# Binding a hydrophobic surface beside an open strand edge

An exposed β-strand edge poses a double chemical problem. Its backbone amides and carbonyls need hydrogen-bond partners once water is displaced, while the nonpolar side chains around it need a close-fitting cover. The N-terminal domain of a UDP-glucose/GDP-mannose dehydrogenase family protein from Opisthokonta offers such a site, bordered by acidic residues.

Target sequence: MVTKICGIGAGYVGGSTLSVIAKYCPEIQVTIVDISQKLIDQWNSDVLPIYEPGLDEIVHKVRGKNLFFSTDVDNAIDQAEVIFISVDTPTKKYGMGQVSI

Starting minibinder, 85 residues: MTPLQKLRLARRRLARYERDPDYYEIRYRLEEIPPLAPGGPPGYRLTATATPRDPDAPDRKPFTVIIPFYGFSEEEVRALLEAVR

Structure prediction before any mutation:
Amino acid sequence: MVTKICGIGAGYVGGSTLSVIAKYCPEIQVTIVDISQKLIDQWNSDVLPIYEPGLDEIVHKVRGKNLFFSTDVDNAIDQAEVIFISVDTPTKKYGMGQVSI
Amino acid sequence: MTPLQKLRLARRRLARYERDPDYYEIRYRLEEIPPLAPGGPPGYRLTATATPRDPDAPDRKPFTVIIPFYGFSEEEVRALLEAVR
Repeated sequence: MVTKICGIGAGYVGGSTLSVIAKYCPEIQVTIVDISQKLIDQWNSDVLPIYEPGLDEIVHKVRGKNLFFSTDVDNAIDQAEVIFISVDTPTKKYGMGQVSI
Repeated sequence: MTPLQKLRLARRRLARYERDPDYYEIRYRLEEIPPLAPGGPPGYRLTATATPRDPDAPDRKPFTVIIPFYGFSEEEVRALLEAVR
């Protein structure tokens, strides 16, 4: 039975998807990590860095209980049984190869 | 974080064990998955499952890395994975 999940990247998809998992699976500890302290501070503040209908209520309900946002990347990755990383293009693609950054 | 930054972090956990195949068996699977939005292009999911070769070793817990890719063709996904290999 999975009890610890680490999400790499506190962006739009990572933050929203894993927060929903934390809501529906209170027995699972979900830690979302990012290298940006500014972004993690925003997720831990009263005003989230992104808007999604219903997300604010979810995060405020489970944050600090079984949902955590942290820059302690190595520790969270090393302790997780499942490591989730959503890789999506940040900009629209028109047949281009990999566009990093 | 960029796609490559994310993949490099995932690669770090896996790379510790790929050079020592007696520690973990790591199985990789790449699958086509449903589009993120209806009518959109398919996504792709890479799953790396690490199973301890000695299941009784207390310091060797199984783990799984799950990487959905959206907005990339299969060819582009394979190129990304090669770039971080």

All structures and binding changes here come from a computational model that scores predicted interfaces, not from measurement.

The binder's third strand pairs with the target from Glu81 to Thr89. Its first helix covers target Ile8, Val73, Ile77, Ile83 and Ile85, and binder Phe72 rests against target Val87, Asp88 and Thr89. Each mutant is compared with the parent sequence, meaning the best design so far. Swaps always refer to binder positions.

## 1. T2I + L9Y + I67Y + F69R

Predicted affinity is far lower, and the parent sequence stays. The model cannot place this mutant reliably, so its contacts are unknown. In the parent, binder Leu9 meets target Ile8 and Val73, Ile67 meets Ile85 and Val87, and Phe69 meets Val87. Bulky tyrosines and a charged arginine may suit these nonpolar spots poorly, but no swap is isolated.

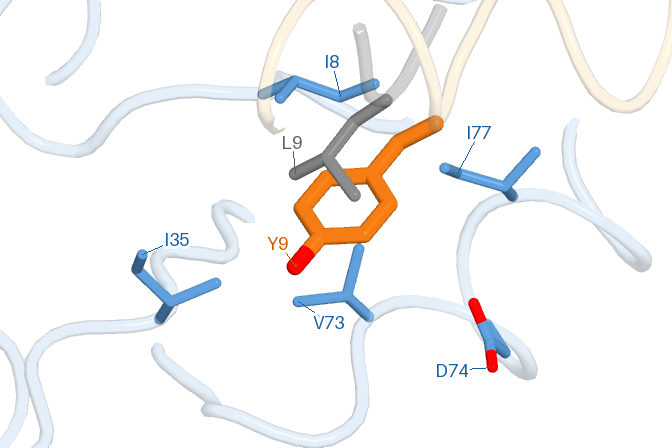
The L9Y swap near target Ile8, Val73 and Ile77, with the old side chain gray, the new one orange and target residues blue. Dashes in these pictures mark polar contacts in a single prediction; a bond that most other predictions lack is treated as absent in the text.

## 2. L7R + R13Q + E76D

This mutant is predicted to bind far more weakly and is set aside. Binder position 7 loses target Val87. Binder Arg13 hydrogen-bonds to the backbone of target Ile77 and Ala80, whereas Gln13 only lies against Ile85 in a shifted pose. Binder Lys6 also loses its hydrogen bond to target Ser86, suggesting that the helix is dislodged. Position 76 contributes little in either form.

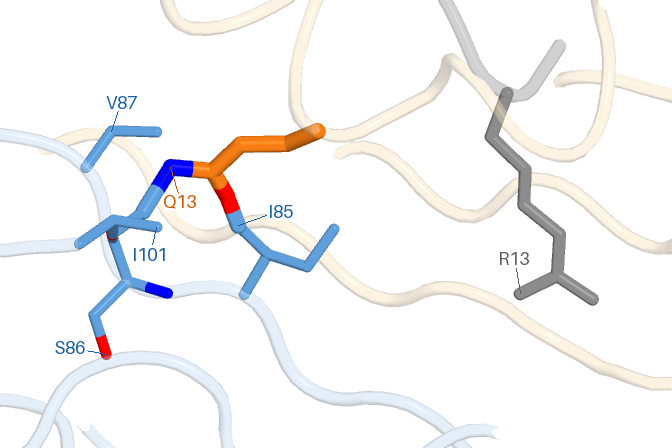
R13Q with target Ile85, Ser86 and Val87, the old binder overlaid on the new pose.

## 3. F63L

The mutant is superior by the score and becomes the parent sequence. At the start of the binder's pairing strand, Phe63 lies against target Glu81, while Leu63 contacts Ile83 instead. Binder Leu9 also gains target Ile77. Trading an acidic neighbour for an aliphatic one plausibly outweighs the losses, which include binder Arg13's hydrogen bond to target Ala80.

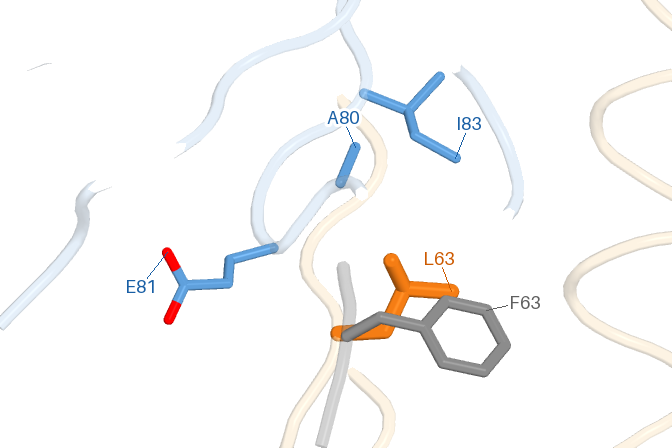
F63L beside target Ala80, Glu81 and Ile83.

## 4. F72M

Predicted affinity is lower, so phenylalanine stays. In the loop after the binder's strand, the Phe72 ring spans target Val87, Asp88 and Thr89, but methionine only grazes Val87. A thin, flexible chain seems a poor substitute for a broad, flat face.

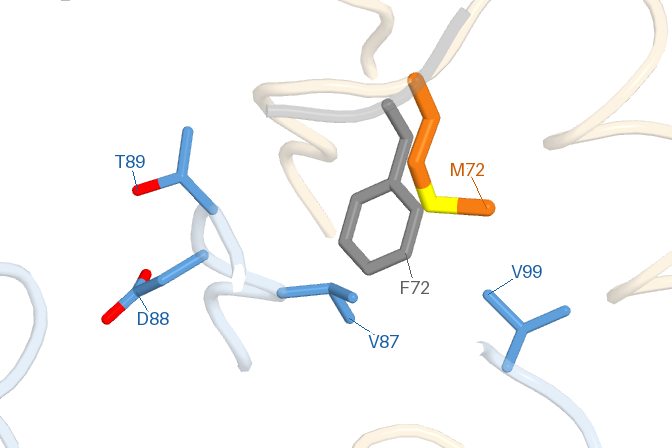
F72M with target Val87, Asp88 and Thr89.

## 5. K6E

The mutant is predicted to bind more weakly and is not kept. Binder Lys6 lays its hydrocarbon stem against target Ile8 and Ile85 and hydrogen-bonds to the Ser86 backbone. Glutamate keeps the nonpolar contacts but cannot donate to a carbonyl, a likely cost. Binder Met1 also loses target Ile8.

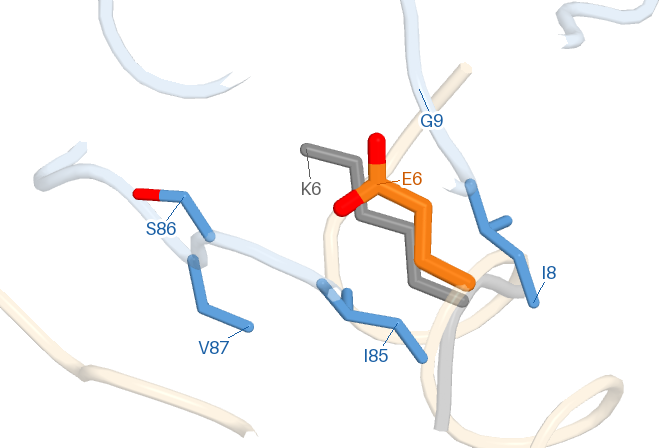
K6E among target Ile8, Ile85 and Ser86.

## 6. P38D + L63F + V65A + F69L

By the score this mutant is far inferior, and it is dropped. No dependable complex emerges. The swaps undo Leu63, shrink binder Val65, which also covers target Ile83, and remove the ring over target Val87. Binder Pro38 has no lasting contact to lose. Thinner nonpolar cover may be responsible, though the swaps cannot be separated.

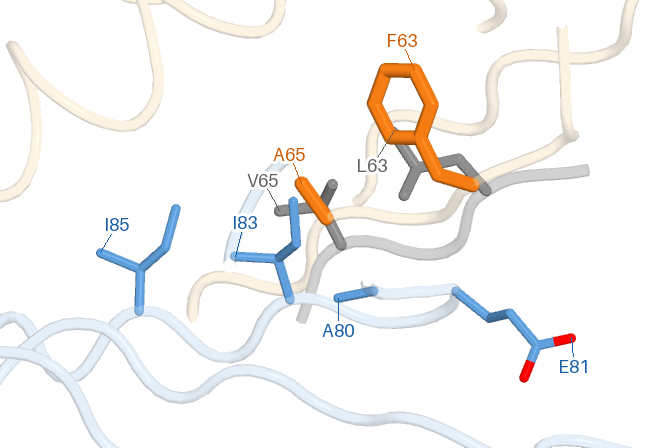
L63F and V65A near target Glu81, Ile83 and Ile85.

## 7. F72I

Predicted affinity falls, leaving the parent sequence unchanged. Isoleucine holds none of the ring's contacts with target Val87, Asp88 and Thr89. The pose shifts, and the salt bridge from binder Arg12 to target Asp74 disappears. Together with methionine, this suggests that hydrophobicity alone is insufficient at position 72.

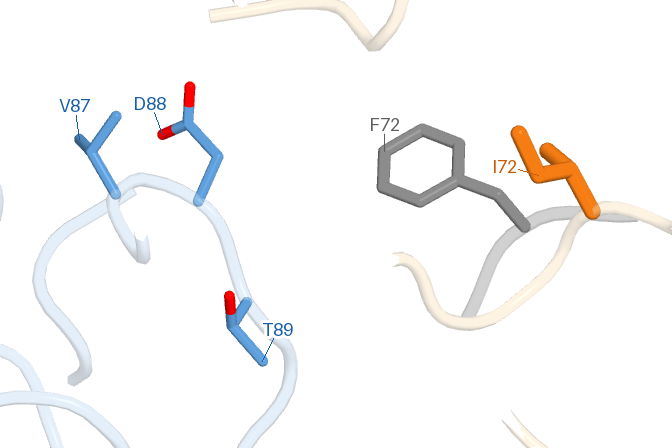
F72I next to target Val87, Asp88 and Thr89.

## 8. A37H + G40E + F72Y

This mutant is predicted to bind more tightly, and all three swaps carry forward. Binder Tyr72 covers the same target residues as phenylalanine, consistent with a preference for a ring. In another binder loop, His37 brushes target Tyr12, while Glu40 makes no persistent contact. These small differences do not explain the gain.

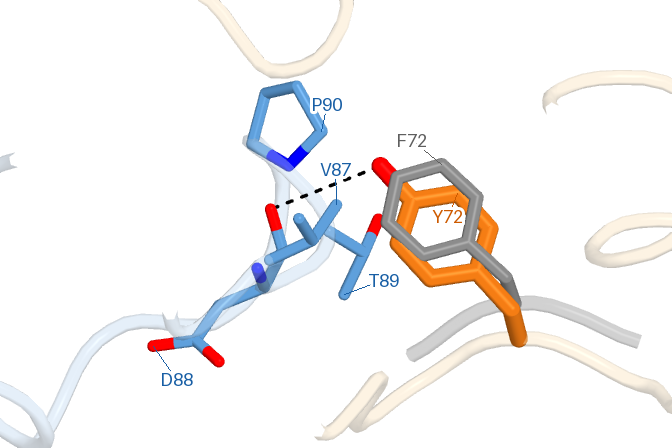
F72Y with target Val87, Asp88, Thr89 and Pro90.

## 9. I66Y + F69Y + G71D + Y72A

Predicted affinity is much lower, and the parent sequence stands. Binder Tyr66 keeps the strand pairing and adds target Val82 to its Phe84 contact. However, positions 69, 71 and 72 all leave the target, the pose moves, and binder Pro3 and Leu7 lose target Val87. Uncovering Val87 probably matters, although no single swap can be blamed.

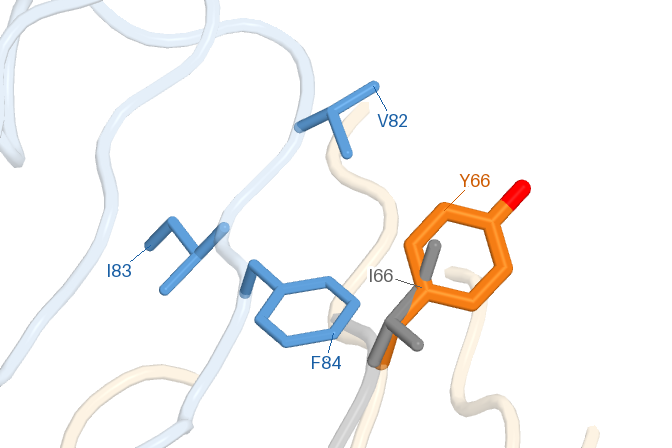
I66Y beside target Val82, Ile83 and Phe84.

## 10. K6M

The mutant is inferior by the score, so lysine remains. Binder Met6 touches target Ile85 and Ser86 but loses Ile8 and the hydrogen bond. New contacts elsewhere, including a salt bridge from binder Glu76 to target Lys93, do not compensate. Like glutamate, methionine lacks a side-chain donor, which may explain both results.

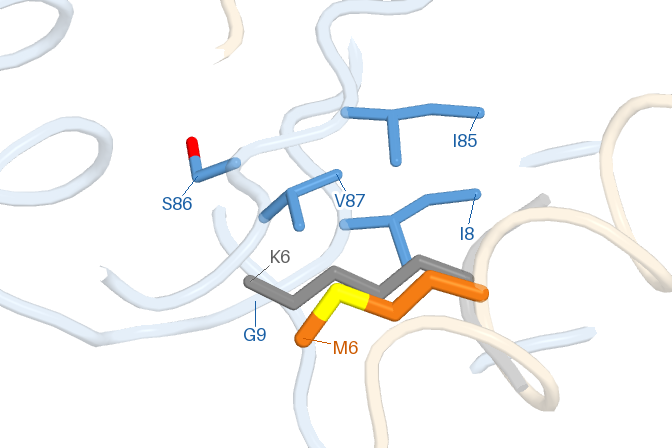
K6M among target Ile8, Ile85 and Ser86.

## 11. R13K + D20R + I67V + P68N

Predicted affinity is higher, making this mutant the parent sequence. Binder Lys13 keeps arginine's hydrogen bonds to the backbone of target Ile77 and Asp78 and adds Ala80. An ammonium group suits the carbonyls exposed at this helix end.

Binder Asn68 gives up proline's contacts with target Phe84 and Ser86, but it has the backbone NH that proline lacks and pairs with Ile85 as well as Val87. Binder Val67 still covers target Ile85, Arg20 makes no regular contact, and Leu7 loses target Val87. The added hydrogen bonds may explain the gain, but credit belongs to the set.

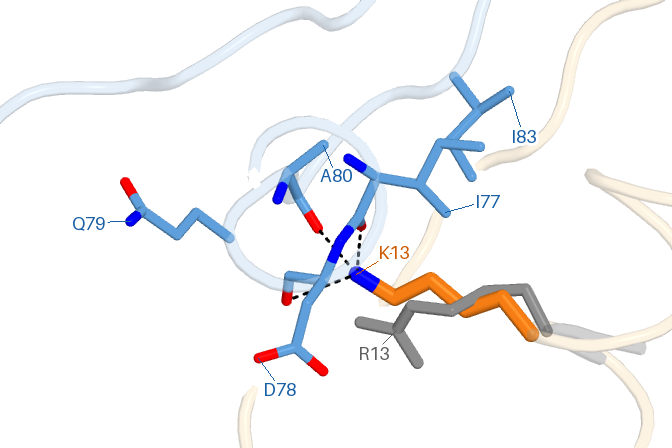
R13K with target Ile77, Asp78, Ala80 and Ile83.

## 12. M1W

The mutant is predicted to bind more weakly and is discarded. At the binder's N-terminus, tryptophan keeps methionine's contacts with target Ile8, Asp34 and Ile35 and adds Gly9, Val33 and Val73. Yet binder Lys6 loses its hydrogen bond to target Ser86. The large ring may disturb its neighbour, so more contact need not mean a better fit.

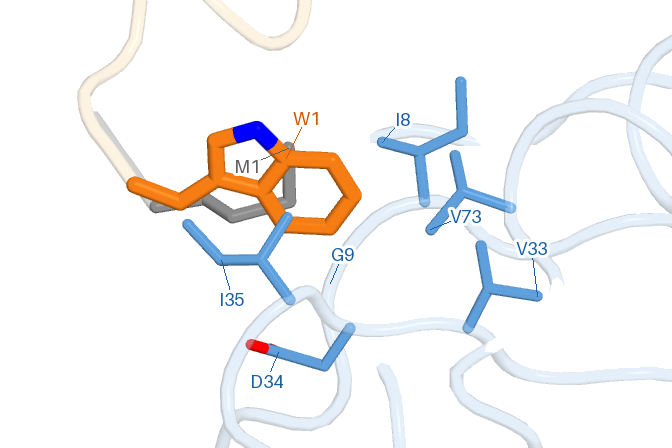
M1W near target Ile8, Val33, Asp34, Ile35 and Val73.

## 13. L9F + K13F + N68Y + Y70T

This combination is inferior by the score and is not adopted. Binder Phe9 keeps target Val73 but trades Ile8 and Ile77 for Ile35. Phe13 retains the nonpolar contacts without lysine's hydrogen bonds. Tyr68 and Thr70 preserve strand pairing and add target Phe84 and Lys92, respectively. The helix swaps look the likelier cost, though neither is tested alone.

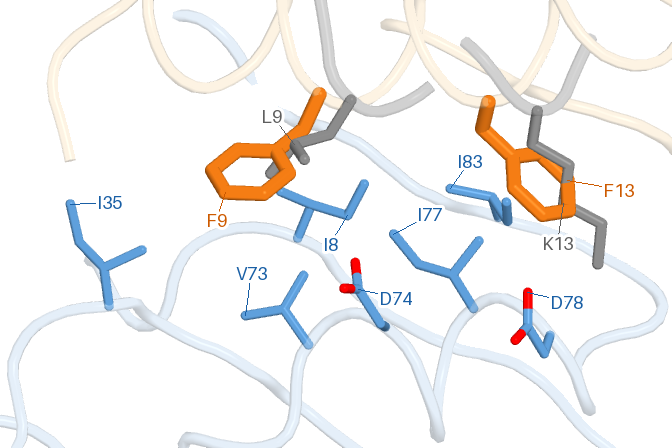
K13F and L9F with target Ile8, Ile35, Val73, Ile77 and Ile83.

## 14. L9M + K13Q + I66V

Predicted affinity is about the same, and the parent sequence is retained. Binder Met9 loses target Ile77, while Val66 behaves like isoleucine. Gln13 still touches target Ile77 and Ile83 but forms no hydrogen bonds. Binder Lys61 now bonds to the target Ala80 backbone, perhaps compensating. Lysine at 13 is therefore dispensable in this combination.

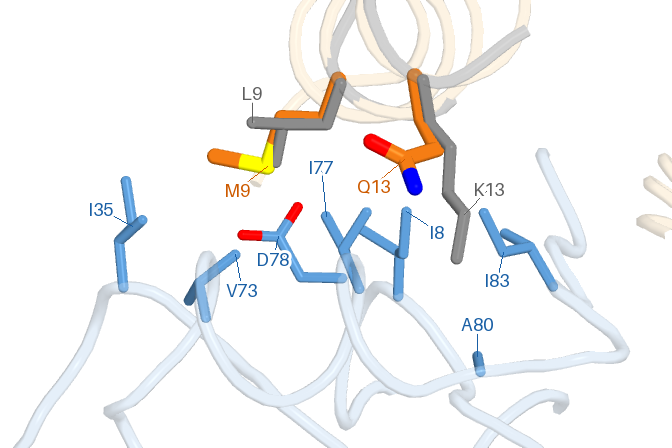
K13Q and L9M near target Ile8, Val73, Ile77 and Ile83.

## 15. K6E + I66L + F69L

The score shows little change, so the parent sequence stays. Binder Glu6 again lacks the hydrogen bond to target Ser86, while both leucines preserve their predecessors' contacts. Binder Leu36 and Tyr70 gain target Asp88 as Tyr72 loses it. K6E alone was unfavorable in an earlier parent, so its cost seems to depend on context. The contacts do not show what offsets it.

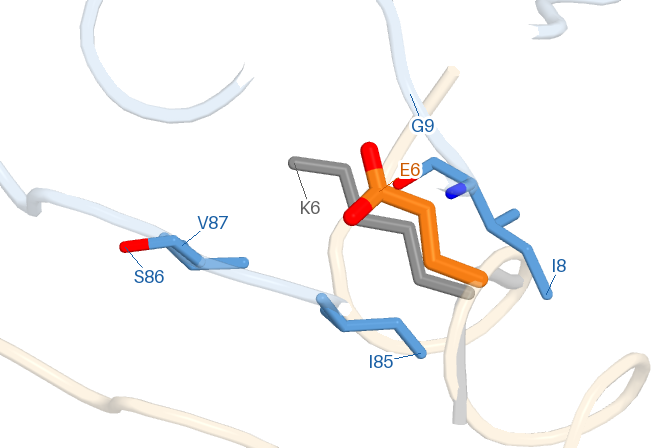
K6E with target Ile8, Gly9, Ile85 and Ser86.

## 16. P3K + K6W + R12E

Predicted affinity is lower, and these swaps are dropped. Binder Lys3 keeps target Val87 and gains a salt bridge to Asp88, while Glu12 loses the one to Asp74. Trp6 reaches target Gly9 and Asp34, abandoning Ile85 and the Ser86 hydrogen bond. Binder Met1 and Leu9 both lose target Ile8, which suggests crowding by the indole.

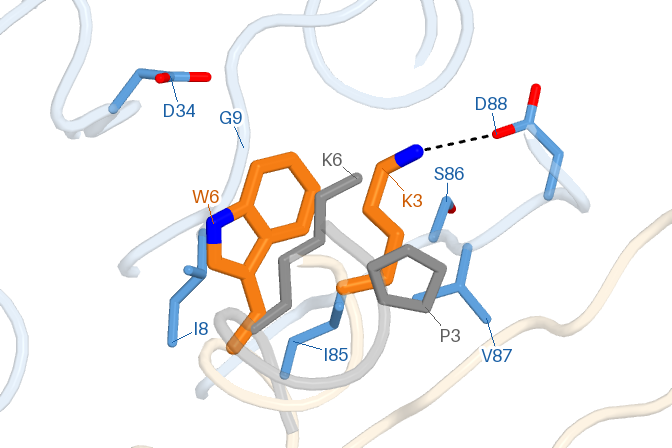
K6W and P3K near target Ile8, Asp34, Val87 and Asp88.

## 17. I66L + N68V + Y70P

This mutant is predicted to bind about as tightly as the parent sequence, which is kept. Binder Leu66 loses target Phe84, but Val68 picks up Phe84 and Ser86, and both keep their backbone pairing. Pro70, lacking an NH, makes only glancing contact and loses the hydrogen bonds to target Val87 and Thr89. Valine's added cover may balance that loss.

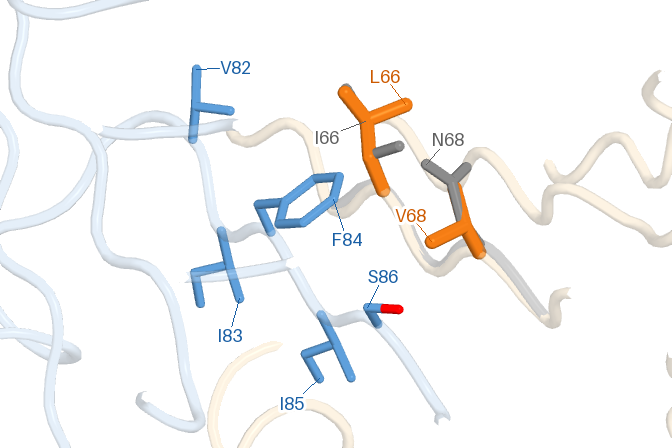
N68V and I66L along target Ile83, Phe84, Ile85 and Ser86.

## 18. R12N

Predicted affinity is essentially unchanged, and arginine stays. Binder Asn12 loses the salt bridge to target Asp74 and forms nothing in its place. The ion pair apparently contributes little, as is common where water competes for charged groups.

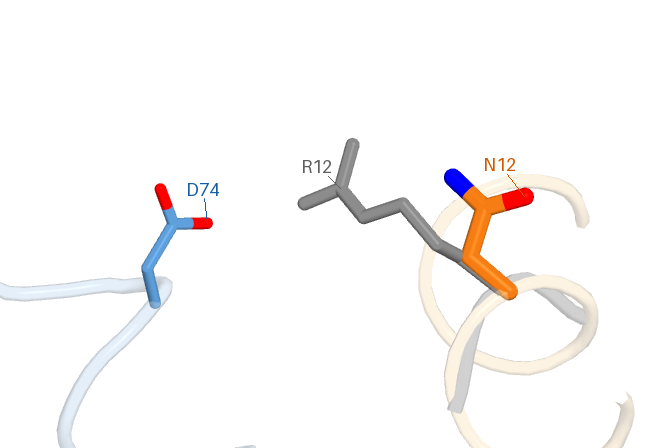
R12N opposite target Asp74.

## 19. K6P + P62D + L63R

The mutant is far inferior by the score and is rejected. Binder Pro6 only skims the target strand, and proline may distort the helix. Asp62 loses a faint contact with target Glu81, and Arg63 turns from Ile83 to Glu81. The pose shifts, and binder Thr64 loses its pairing with target Glu81. Both helix and strand seem disturbed, so the cause cannot be assigned.

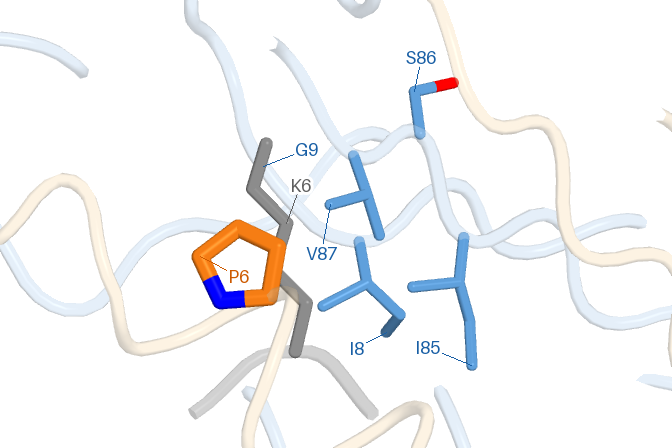
K6P with target Ile8, Ile85, Ser86 and Val87.

## What this target wants from a binder

The best design is mutant 11, which carries R13K + D20R + A37H + G40E + F63L + I67V + P68N + F72Y. Its predicted affinity is far higher than that of the starting binder, and its interface is modelled with confidence.

Final sequence: MTPLQKLRLARRKLARYERRPDYYEIRYRLEEIPPLHPGEPPGYRLTATATPRDPDAPDRKPLTVIVNFYGYSEEEVRALLEAVR

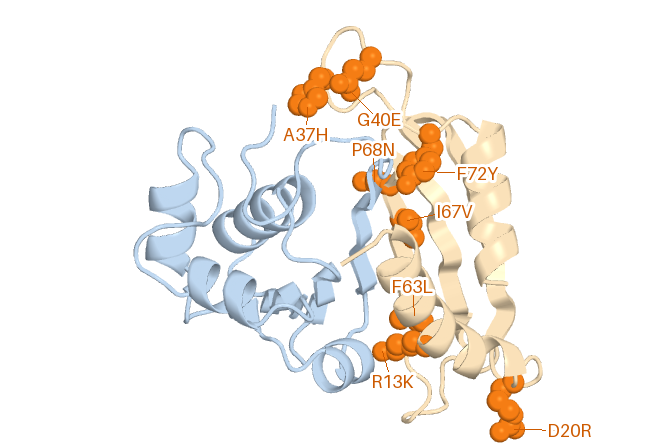
The whole final complex, with the target pale blue, the binder pale orange and side chains that differ from the start as orange spheres.

The predictions favor a binder strand paired with the target through positions 64, 66, 68 and 70. These bonds use the backbone, and positions 66 and 68 accept several side chains. Between them, the favored designs put nonpolar groups over the target: leucine at 63 and valine at 65 on Ile83, valine or isoleucine at 67 on Ile85, and phenylalanine at 69 on Val87. Position 72 does best with an aromatic ring across target Val87, Asp88 and Thr89.

Around the binder helix, the predictions favor moderately sized nonpolar residues at 1 and 9 to cover target Ile8. Lysine suits 6 and 13, where a hydrocarbon stem meets isoleucines and a donor tip reaches the backbone, although some combinations tolerate its loss. The salt bridge from binder position 12 appears optional.

The single swaps argue against tryptophan at 1, glutamate or methionine at 6, and methionine or isoleucine at 72. Less certainly, the combined swaps warn against proline at 6, bulky rings at 6 or 9, and changes that uncover target Ile83 or Val87.